Mutations in a nanobody directed at an ASCH domain-containing protein

A surface that mixes acidic, basic and aromatic side chains is a demanding one to bind: a partner must cover the nonpolar parts while compensating the polar groups that it strips of water. The site considered here, on an ASCH domain-containing protein from the Patescibacteria group, poses this problem to a 126-residue nanobody. Every structure and binding outcome below comes from computation, not experiment.

Target sequence: MRHKMKLGSVPFNKIASGTKVIESRLYDEKRQAISIGDEIIFCESDNLNNSFNTIVKDLLRHSSFLELFDSQDTSLFGSTSKDELLAEVRQFYSEEDEHKYGVVGIKVEKMI

Starting nanobody: QVQLVESGGGLVQAGGSLRLSCAVSGRVDKDRPLGWFRQAPGKEREFVATIRRYPDTTLYADSVKGRFTISRDTAKNMVFLQMNSLKIEDTALYYCAVSRDLDPYFDYSDEEDYYWGQGTQVTVSS

Folding the sequences together gives this model.
């Protein structure tokens, strides 16, 4: 199955270059439809014509972003700081929604 | 199940105003984007306006900016579209929608990511 997701330019380029391999999201209805082996087309939010294909290698489900970030090497999220990662997700997701849905780390590999 | 019920459509003369309402029921989070879309006969459904609480954002199609205002009543799970200075080209079936997607980069043009209402007809006459 193929899914379409958007990214800001910084995380977009990090996944495209392979310096980031896990994308973190709420486990909302759209993410609940993703299975290992599915394709994700990532589109750059500021330039929707700029995109690349990935394959889902793993789905890392946790009850919170903190637990997700503690479960993996920080570098896999494309960062050097778990505090930076936590601050970033707080800009996009409420704690109320985090508790309601939980989170998922979507591990991907760029298709050549 | 999510249900959306639109109301407030009708016939109005050009330059007039209408206010559309949408009651949203079922298992719907307060932070989900809500929106209005429209479809004129023989055309594809097009985006009109969206509102989300977190992050607090409204967005309008260029064709309606300055004339239409989207708003919500979170306590009553309602979303509204105030349409002023109506033009003949605003004639369409207007749909209320609630997003399935809590992604901060949500693409409102992806129709597969919505629950849809049945629509309410707005007809603007000269």
């Amino acid at each position: 199955m193929r899914h379409k997701m958007k990214l800001g330019s910084v995380p977009f380029n990090k996944i495209a270059s392979g310096t980031k391999v896990i994308e973190s999201r709420l486990y909302d209805e759209k993410r609940q439809a993703i299975s290992i082996g599915d394709e994700i087309i990532f589109c750059e939010s500021d330039n929707l014509n700029n995109s690349f294909n990935t394959i889902v290698k793993d789905l890392l489900r946790h009850s919170s972003f903190l637990e997700l970030f503690d479960s993996q090497d920080t570098s896999l999220f494309g960062s050097t700081s778990k505090d930076e990662l936590l601050a970033e997700v707080r800009q996009f997701y409420s704690e109320e929604d985090e508790h309601k849905y939980g989170v998922v780390g979507i591990k991907v590999e760029k298709m050549i | 199940q999510v249900q959306l019920v639109e109301s407030g459509g009708g016939l109005v003369q050009a330059g007039g105003s209408l206010r559309l309402s949408c009651a949203v029921s079922g298992r719907v989070d307060k932070d989900r984007p809500l929106g209005w879309f429209r479809q004129a006969p023989g055309k594809e459904r097009e985006f009109v306006a969206t509102i989300r609480r977190y992050p607090d954002t409204t967005l309008y199609a260029d064709s309606v900016k300055g004339r239409f205002t989207i708003s919500r009543d979170t306590a009553k799970n309602m979303v509204f579209l105030q349409m002023n200075s109506l033009k003949i080209e605003d004639t369409a079936l207007y749909y209320c929608a609630v997003s399935r997607d809590l992604d901060p980069y949500f693409d409102y043009s992806d129709e597969e990511d919505y629950y849809w209402g049945q629509g309410t007809q707005v007809t603007v006459s000269s």

Numbering is sequential along each chain and follows no antibody scheme. Residues belong to the binder unless labelled as the target's. In the starting model, CDR1 lies against the helix bearing target D97, K100 and Y101, CDR2 meets the stretch around target F92, and CDR3 reaches target K6, R25, K30 and R31. Each mutant is made from, and compared with, the best design so far, called the reference.

Mutant 1. D29S replaces a CDR1 aspartate that forms a salt bridge with target K100 and a hydrogen bond with target Y101, but lies near the like charge of target D97. With this mutation, predicted binding suffers. The mutant cannot be placed reliably on the target. The carboxylate's favorable contacts probably outweigh the nearby repulsion.

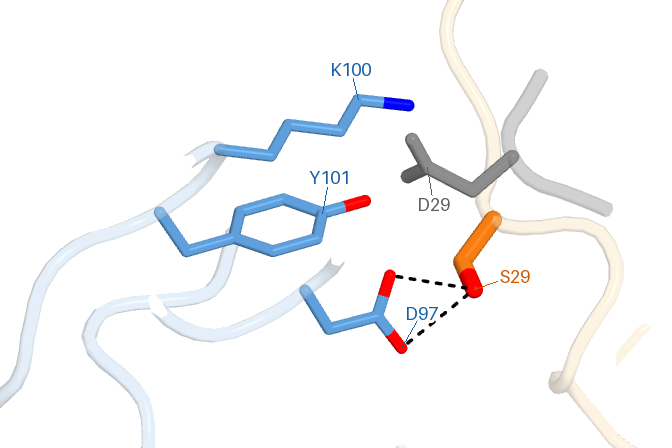
D29S beside target D97, K100 and Y101, with the old side chain in gray, the new one in orange and target residues in blue. Here and below, any dashes link polar atoms that lie close in one sampled model; the text counts only contacts that most of the models share.

Mutant 2. D29S/P55T/Y105T combines the same mutation with changes to P55 in CDR2, which grazes target F92, and Y105 in CDR3, which rests on target K6, L7, G8 and S45. Against the reference, the set is predicted to make a poorer binder. No dependable complex emerges. Threonine may cover less surface than the ring, but D29S is unfavorable by itself, so the other two mutations cannot be judged.

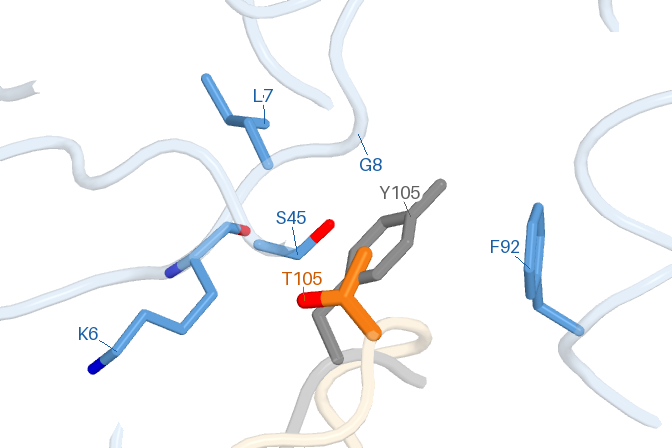
Y105T beside target K6, L7, G8, S45 and F92.

Mutant 3. D31S/P55N/L102N alters all three loops. D31 hydrogen-bonds to target S94 but presses against the acidic target D97, P55 grazes target F92, and L102 lies against target L26, D28 and Y101. The mutant is a stronger predicted binder and becomes the reference. S31 hydrogen-bonds to target D97 and the backbone of target S94, N55 lightly touches target R90 and Q91, and N102 stays on target L26 while hydrogen-bonding to target D28. Binder K30 also gains a salt bridge with target E96, although D101 loses one with target R31. Neutral hydrogen-bond donors plausibly suit the two target aspartates better than an acid and a leucine do, but no single mutation can be credited.

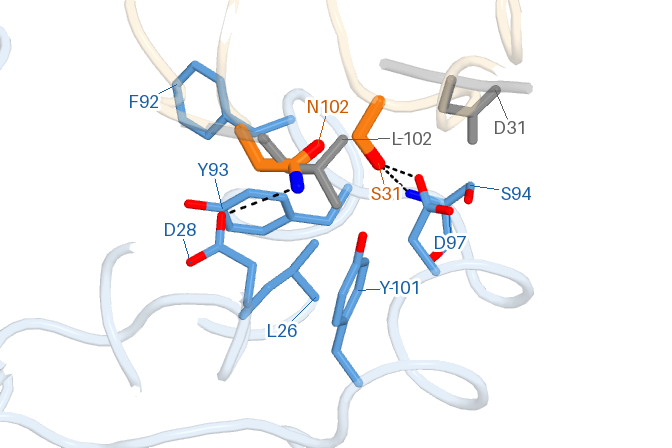
L102N and D31S among target L26, D28, Y93, S94, D97 and Y101.

Mutant 4. S31Y/R52K/D113R changes the serine bonded to target S94 and D97, a CDR2 arginine lying on target F92, and a CDR3 aspartate paired with target K6. Relative to the reference, the set seems to strongly disfavor complex formation in the model. The binding geometry is uncertain. Tyrosine may crowd the space that serine occupies, and arginine may be repelled by target K6.

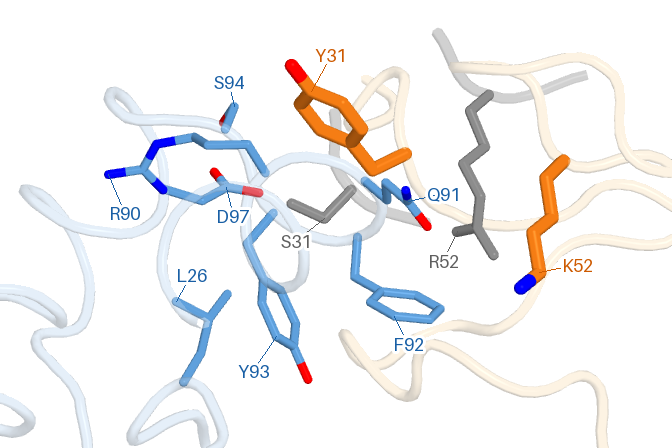
S31Y and R52K near target F92, Y93, S94 and D97.

Mutant 5. The binder is altered by S31L/N102K/D103N. S31 bonds to target S94 and D97, N102 contacts target L26 and D28, and D103 forms salt bridges with target R25, K30 and R31. The predicted grip on the target is greatly loosened, and no new contacts can be assigned with confidence. Leucine has no side-chain hydrogen bonds to offer, and the other mutations make CDR3 more positive beside a basic patch. Either effect could contribute.

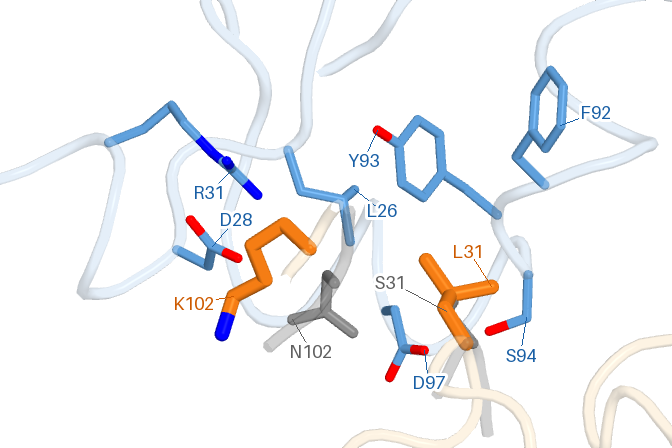
S31L and N102K, with the mutant laid onto the earlier design's pose, near target L26, D28, R31, S94 and D97.

Mutant 6. N55G/N102D/S109A/D113L affects two light contacts, N55 with target R90 and Q91 and S109 with target L48, as well as the hydrogen bond from N102 to target D28 and the salt bridge from D113 to target K6. Computed binding moves sharply downward. The model settles on no clear arrangement. Likely causes are an acid placed next to target D28 and the loss of a charged partner for target K6.

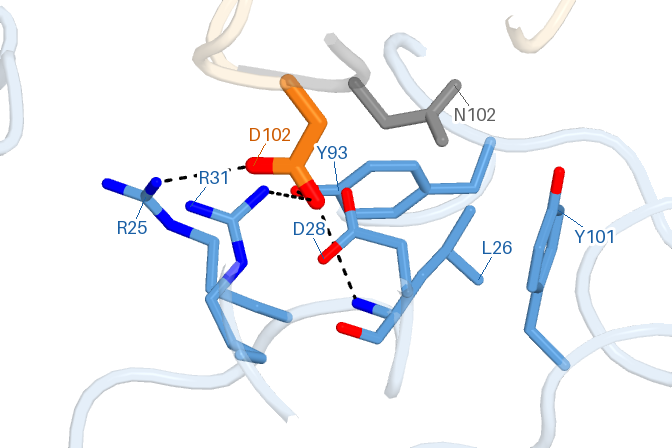
N102D near target R25, L26, D28 and R31.

Mutant 7. S31D/R32N/N55R/N102L restores two starting residues and changes two others. S31 bonds to target S94 and D97 and N102 to target D28, while R32 only brushes target E29 and Y101, as N55 does target R90 and Q91. With these mutations, predicted binding suffers. No trustworthy pose is available, but the result is consistent with a preference for neutral polar residues beside the target's aspartates.

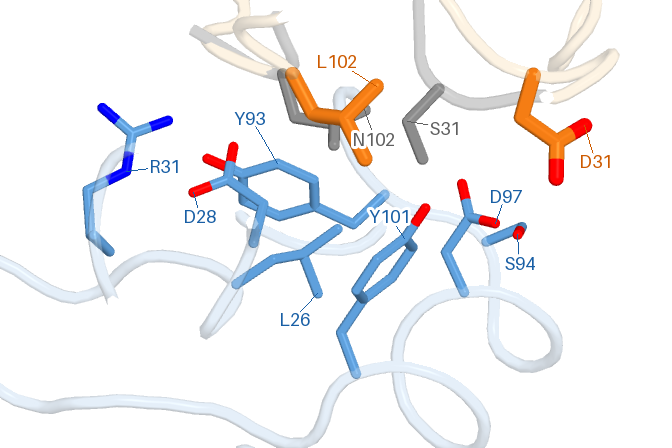
N102L and S31D near target L26, D28, S94 and D97.

Mutant 8. T57I replaces a CDR2 threonine that has no persistent contact with the target. Against the reference, it is predicted to leave binding about unchanged, and it is not kept. I57 just reaches target Q91, and Y105 loses its contact with target S45. Position 57 appears too peripheral for the added hydrophobicity to matter.

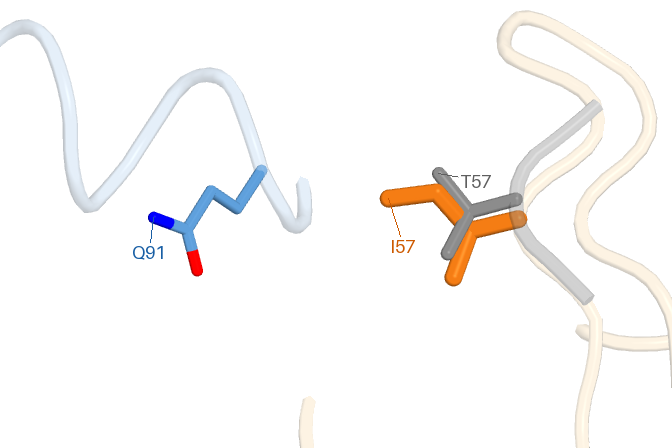
T57I beside target Q91.

Mutant 9. D107H replaces a CDR3 aspartate that sits against target K6 and L48. The mutant is comparable to the reference in predicted binding and is not carried forward. H107 skims target D46, Y54 gains contact with target R90, and Y105 gains a hydrogen bond to the backbone of target G8. The negative charge at 107 seems dispensable.

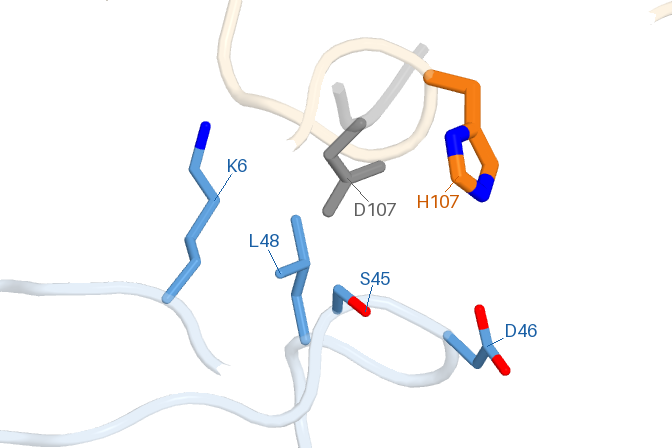
D107H near target K6, S45, D46 and L48.

Mutant 10. D29S/N55G/N102L/S109R changes the partner of target K100 and Y101 (D29), the partner of target L26 and D28 (N102), and two marginal contacts, N55 near target R90 and Q91 and S109 near target L48. Relative to the reference, the set seems to disfavor the modelled complex. Its contacts cannot be read reliably. Loss of the polar interactions at 29 and 102 is a reasonable explanation.

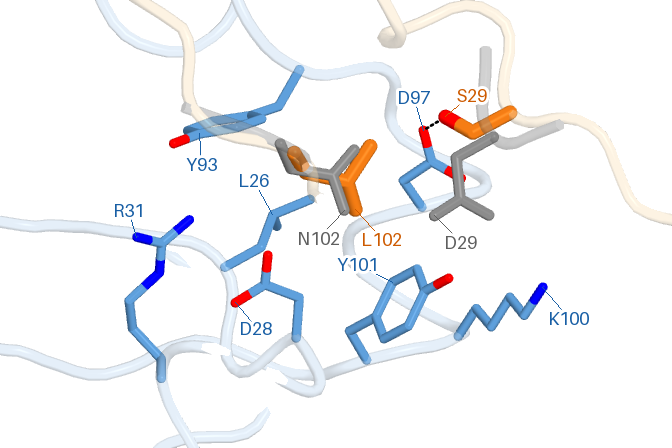
N102L and D29S near target L26, D28, D97, K100 and Y101.

Mutant 11. The binder is altered by D107F, at the aspartate adjoining target K6 and L48. Its predicted grip stays much as it was, and the reference stands. Like histidine, phenylalanine makes only glancing contact with target D46, and Y105 again bonds to the backbone of target G8. P104 loses contact with target R25. The new ring apparently finds no pocket to fill.

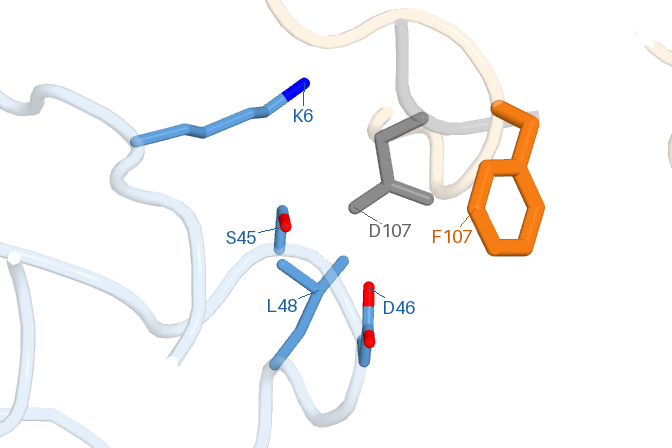
D107F near target K6, S45, D46 and L48.

Mutant 12. N55Y enlarges a CDR2 residue that lightly touches target R90 and Q91. Computed binding moves downward. Y55 lies against both residues and hydrogen-bonds to the backbone of target R90, while its neighbor Y54 loses hydrogen bonds to the backbone of target R90, Q91 and F92. The added ring may shift the way the loop sits, at a cost that its own contacts do not repay.

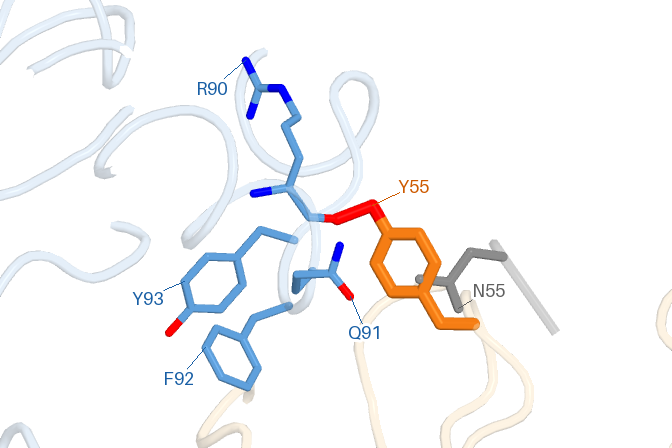
N55Y beside target R90, Q91, F92 and Y93.

Mutant 13. D103S/D107N/D110Y removes three CDR3 acids. D103 pairs with target R25, K30 and R31, D107 adjoins target K6 and L48, and D110 pairs with target K4. With these mutations, predicted binding is essentially unaffected, and the set is not kept. S103 has only faint contact with target K6 and R31, N107 hydrogen-bonds to target D46, and Y110 rests on target K4 and L48. D101 picks up a salt bridge with target R31, which, together with the new contacts, may offset the lost ion pairs.

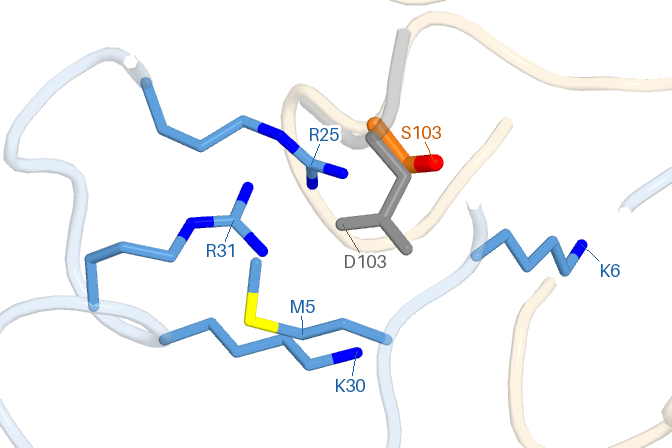
D103S near target K6, R25, K30 and R31.

Mutant 14. D29R/R32M/P104S reverses the charge facing target K100, replaces an arginine that brushes target E29 and Y101, and removes a proline seated on target R25 and F92. Against the reference, the set is predicted to make a much poorer binder. No convincing complex is obtained. Repulsion between R29 and target K100 is a likely factor, and losing the proline may make CDR3 more flexible.

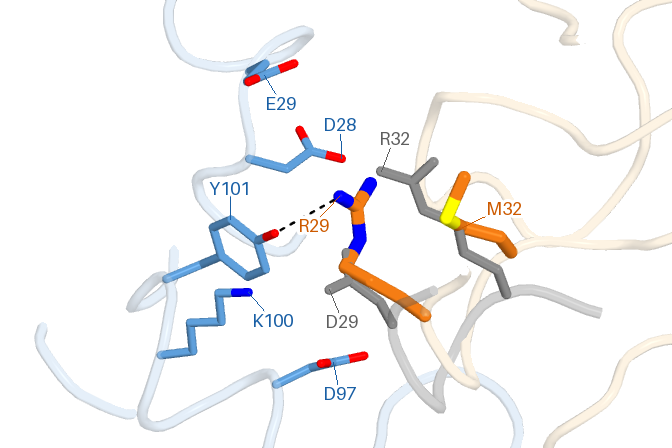
D29R and R32M near target E29, D97, K100 and Y101.

Mutant 15. D29S is made alone in the present reference, where D29 lies against target D97, pairs with target K100 and hydrogen-bonds to target Y101. The mutant is a far weaker predicted binder than the reference, with no well-defined pose. Because this single mutation is unfavorable in two backgrounds, the aspartate probably anchors CDR1.

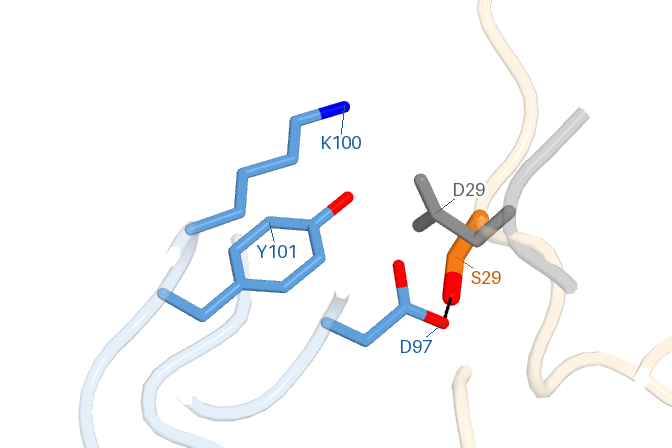
D29S beside target D97, K100 and Y101.

Mutant 16. Y54F removes the hydroxyl from a tyrosine that covers target F92, Y93 and S94 and hydrogen-bonds to the target backbone from R90 to Y93. Relative to the reference, it seems to favor complex formation in the model, and the mutant becomes the new reference. F54 covers the same three residues without the hydrogen bonds, so the contacts alone do not explain the gain. Burying the hydroxyl may cost more in lost hydration than its bonds return.

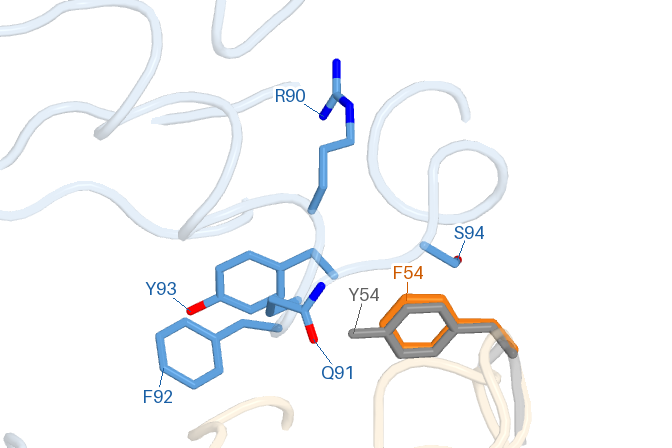
Y54F beside target R90, Q91, F92, Y93 and S94.

Mutant 17. The binder is altered by R32L/F54M/Y108K. R32 grazes target Y101, F54 covers target F92, Y93 and S94, and Y108 rests on target S45 and D46. The predicted grip is loosened. M54 keeps the ring's partners and adds target Q91, but neither L32 nor K108 holds a lasting contact. N102 loses its bond to target D28, and D103 and D113 lose salt bridges with target R31 and K6, respectively. Removing two aromatic rings may unsettle the interface, though the individual effects are not separable.

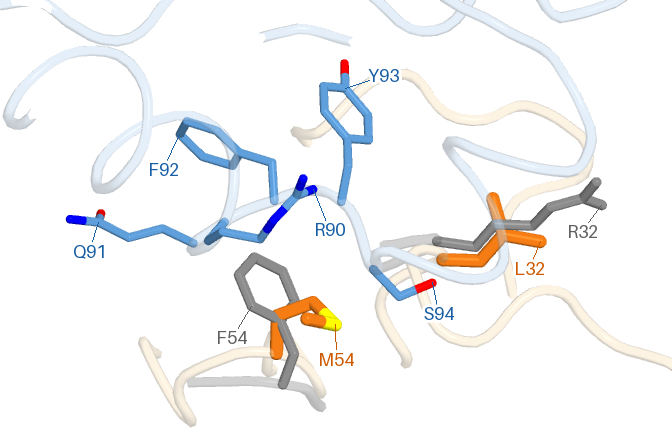
F54M and R32L, with the old binder laid onto the new pose, and target R90 through S94.

Mutant 18. D29R/D103T/P104Y/D110M changes three salt-bridging acids and a proline. D29 pairs with target K100, D103 with target R25, K30 and R31, and D110 with target K4, while P104 sits on target R25 and F92. Computed binding moves steeply downward, and the mutant's placement is unresolved. Charge reversal at 29 is again suspect, possibly compounded by the other lost acids and the bulk at 104.

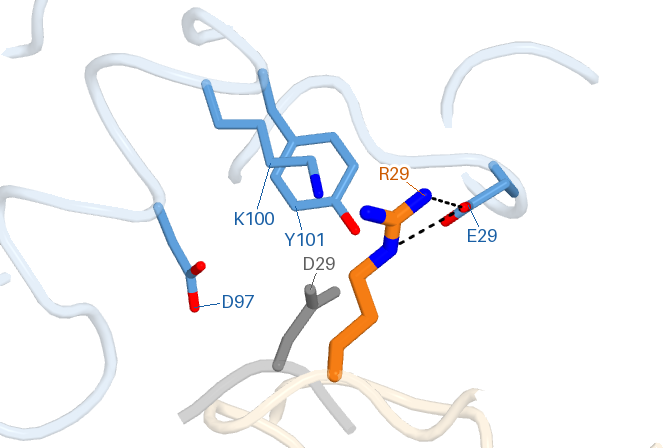
D29R near target E29, D97, K100 and Y101.

Mutant 19. K30S/R100K/D107N/Y114F changes binder K30, which forms a salt bridge with target E96 and bonds through its backbone to target D97, and three CDR3 residues without stable target contacts in this reference. With these mutations, predicted binding improves, and all four are kept. S30 retains the backbone bond and hydrogen-bonds to target S94 and E96. N107 bonds to the backbone of target S45 and rests on target L48, and D110 gains contacts with target K6 and L48. Binder K100 and F114 remain unengaged. The new hydrogen bonds at 30 and 107 may account for the gain, although neither mutation is tested alone.

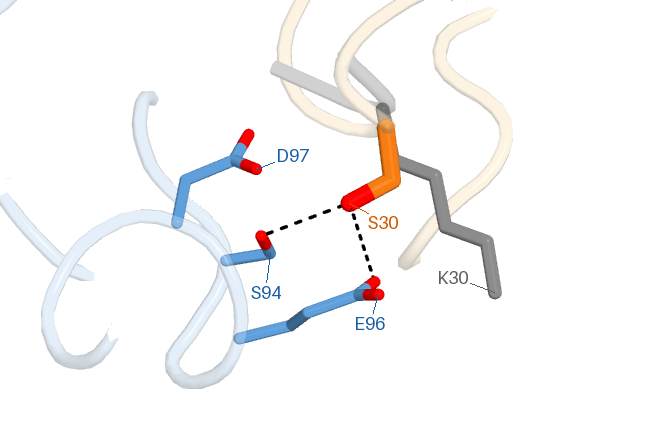
K30S beside target S94, E96 and D97.

Mutant 19 is the best design overall. It differs from the start by K30S/D31S/Y54F/P55N/R100K/L102N/D107N/Y114F, accumulated from mutants 3, 16 and 19. It is predicted to bind far better than the starting nanobody, and its interface is modelled with confidence.

Final nanobody: QVQLVESGGGLVQAGGSLRLSCAVSGRVDSSRPLGWFRQAPGKEREFVATIRRFNDTTLYADSVKGRFTISRDTAKNMVFLQMNSLKIEDTALYYCAVSKDNDPYFNYSDEEDFYWGQGTQVTVSS

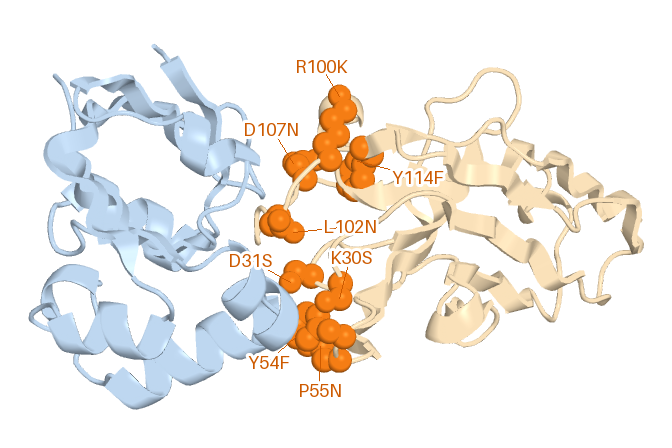
The whole final complex, with the target in pale blue, the binder in pale orange and the side chains that differ from the start as orange spheres.

In CDR1, the predictions favor an aspartate at 29, facing target K100 and Y101, followed by small, neutral hydrogen-bonding residues at 30 and 31, facing target S94, E96 and D97. The evidence for D29 is direct, whereas both serines arrive with other mutations. In CDR2, they favor phenylalanine over tyrosine at 54, against target F92, Y93 and S94, with a compact neighbor such as asparagine at 55.

In CDR3, the favored design places a neutral amide at 102, beside target L26 and D28. It retains P104 on target R25, F92 and Y93, and the ring of Y105 across target K6, L7, G8 and F92, though neither is varied alone. Aspartates at 101, 103, 110 and 113 meet the target's basic residues, but those at 103 and 110 can be exchanged in at least one combination without evident cost. Position 57 tolerates isoleucine, and position 107 accepts several side chains, with asparagine adding a hydrogen bond.

The predictions argue most clearly against removing the acid at 29 or placing tyrosine at 55. On the weaker evidence of combined mutations, they also argue against bulky or acidic residues at 31, leucine or either charge at 102, and loss of the acid at 113.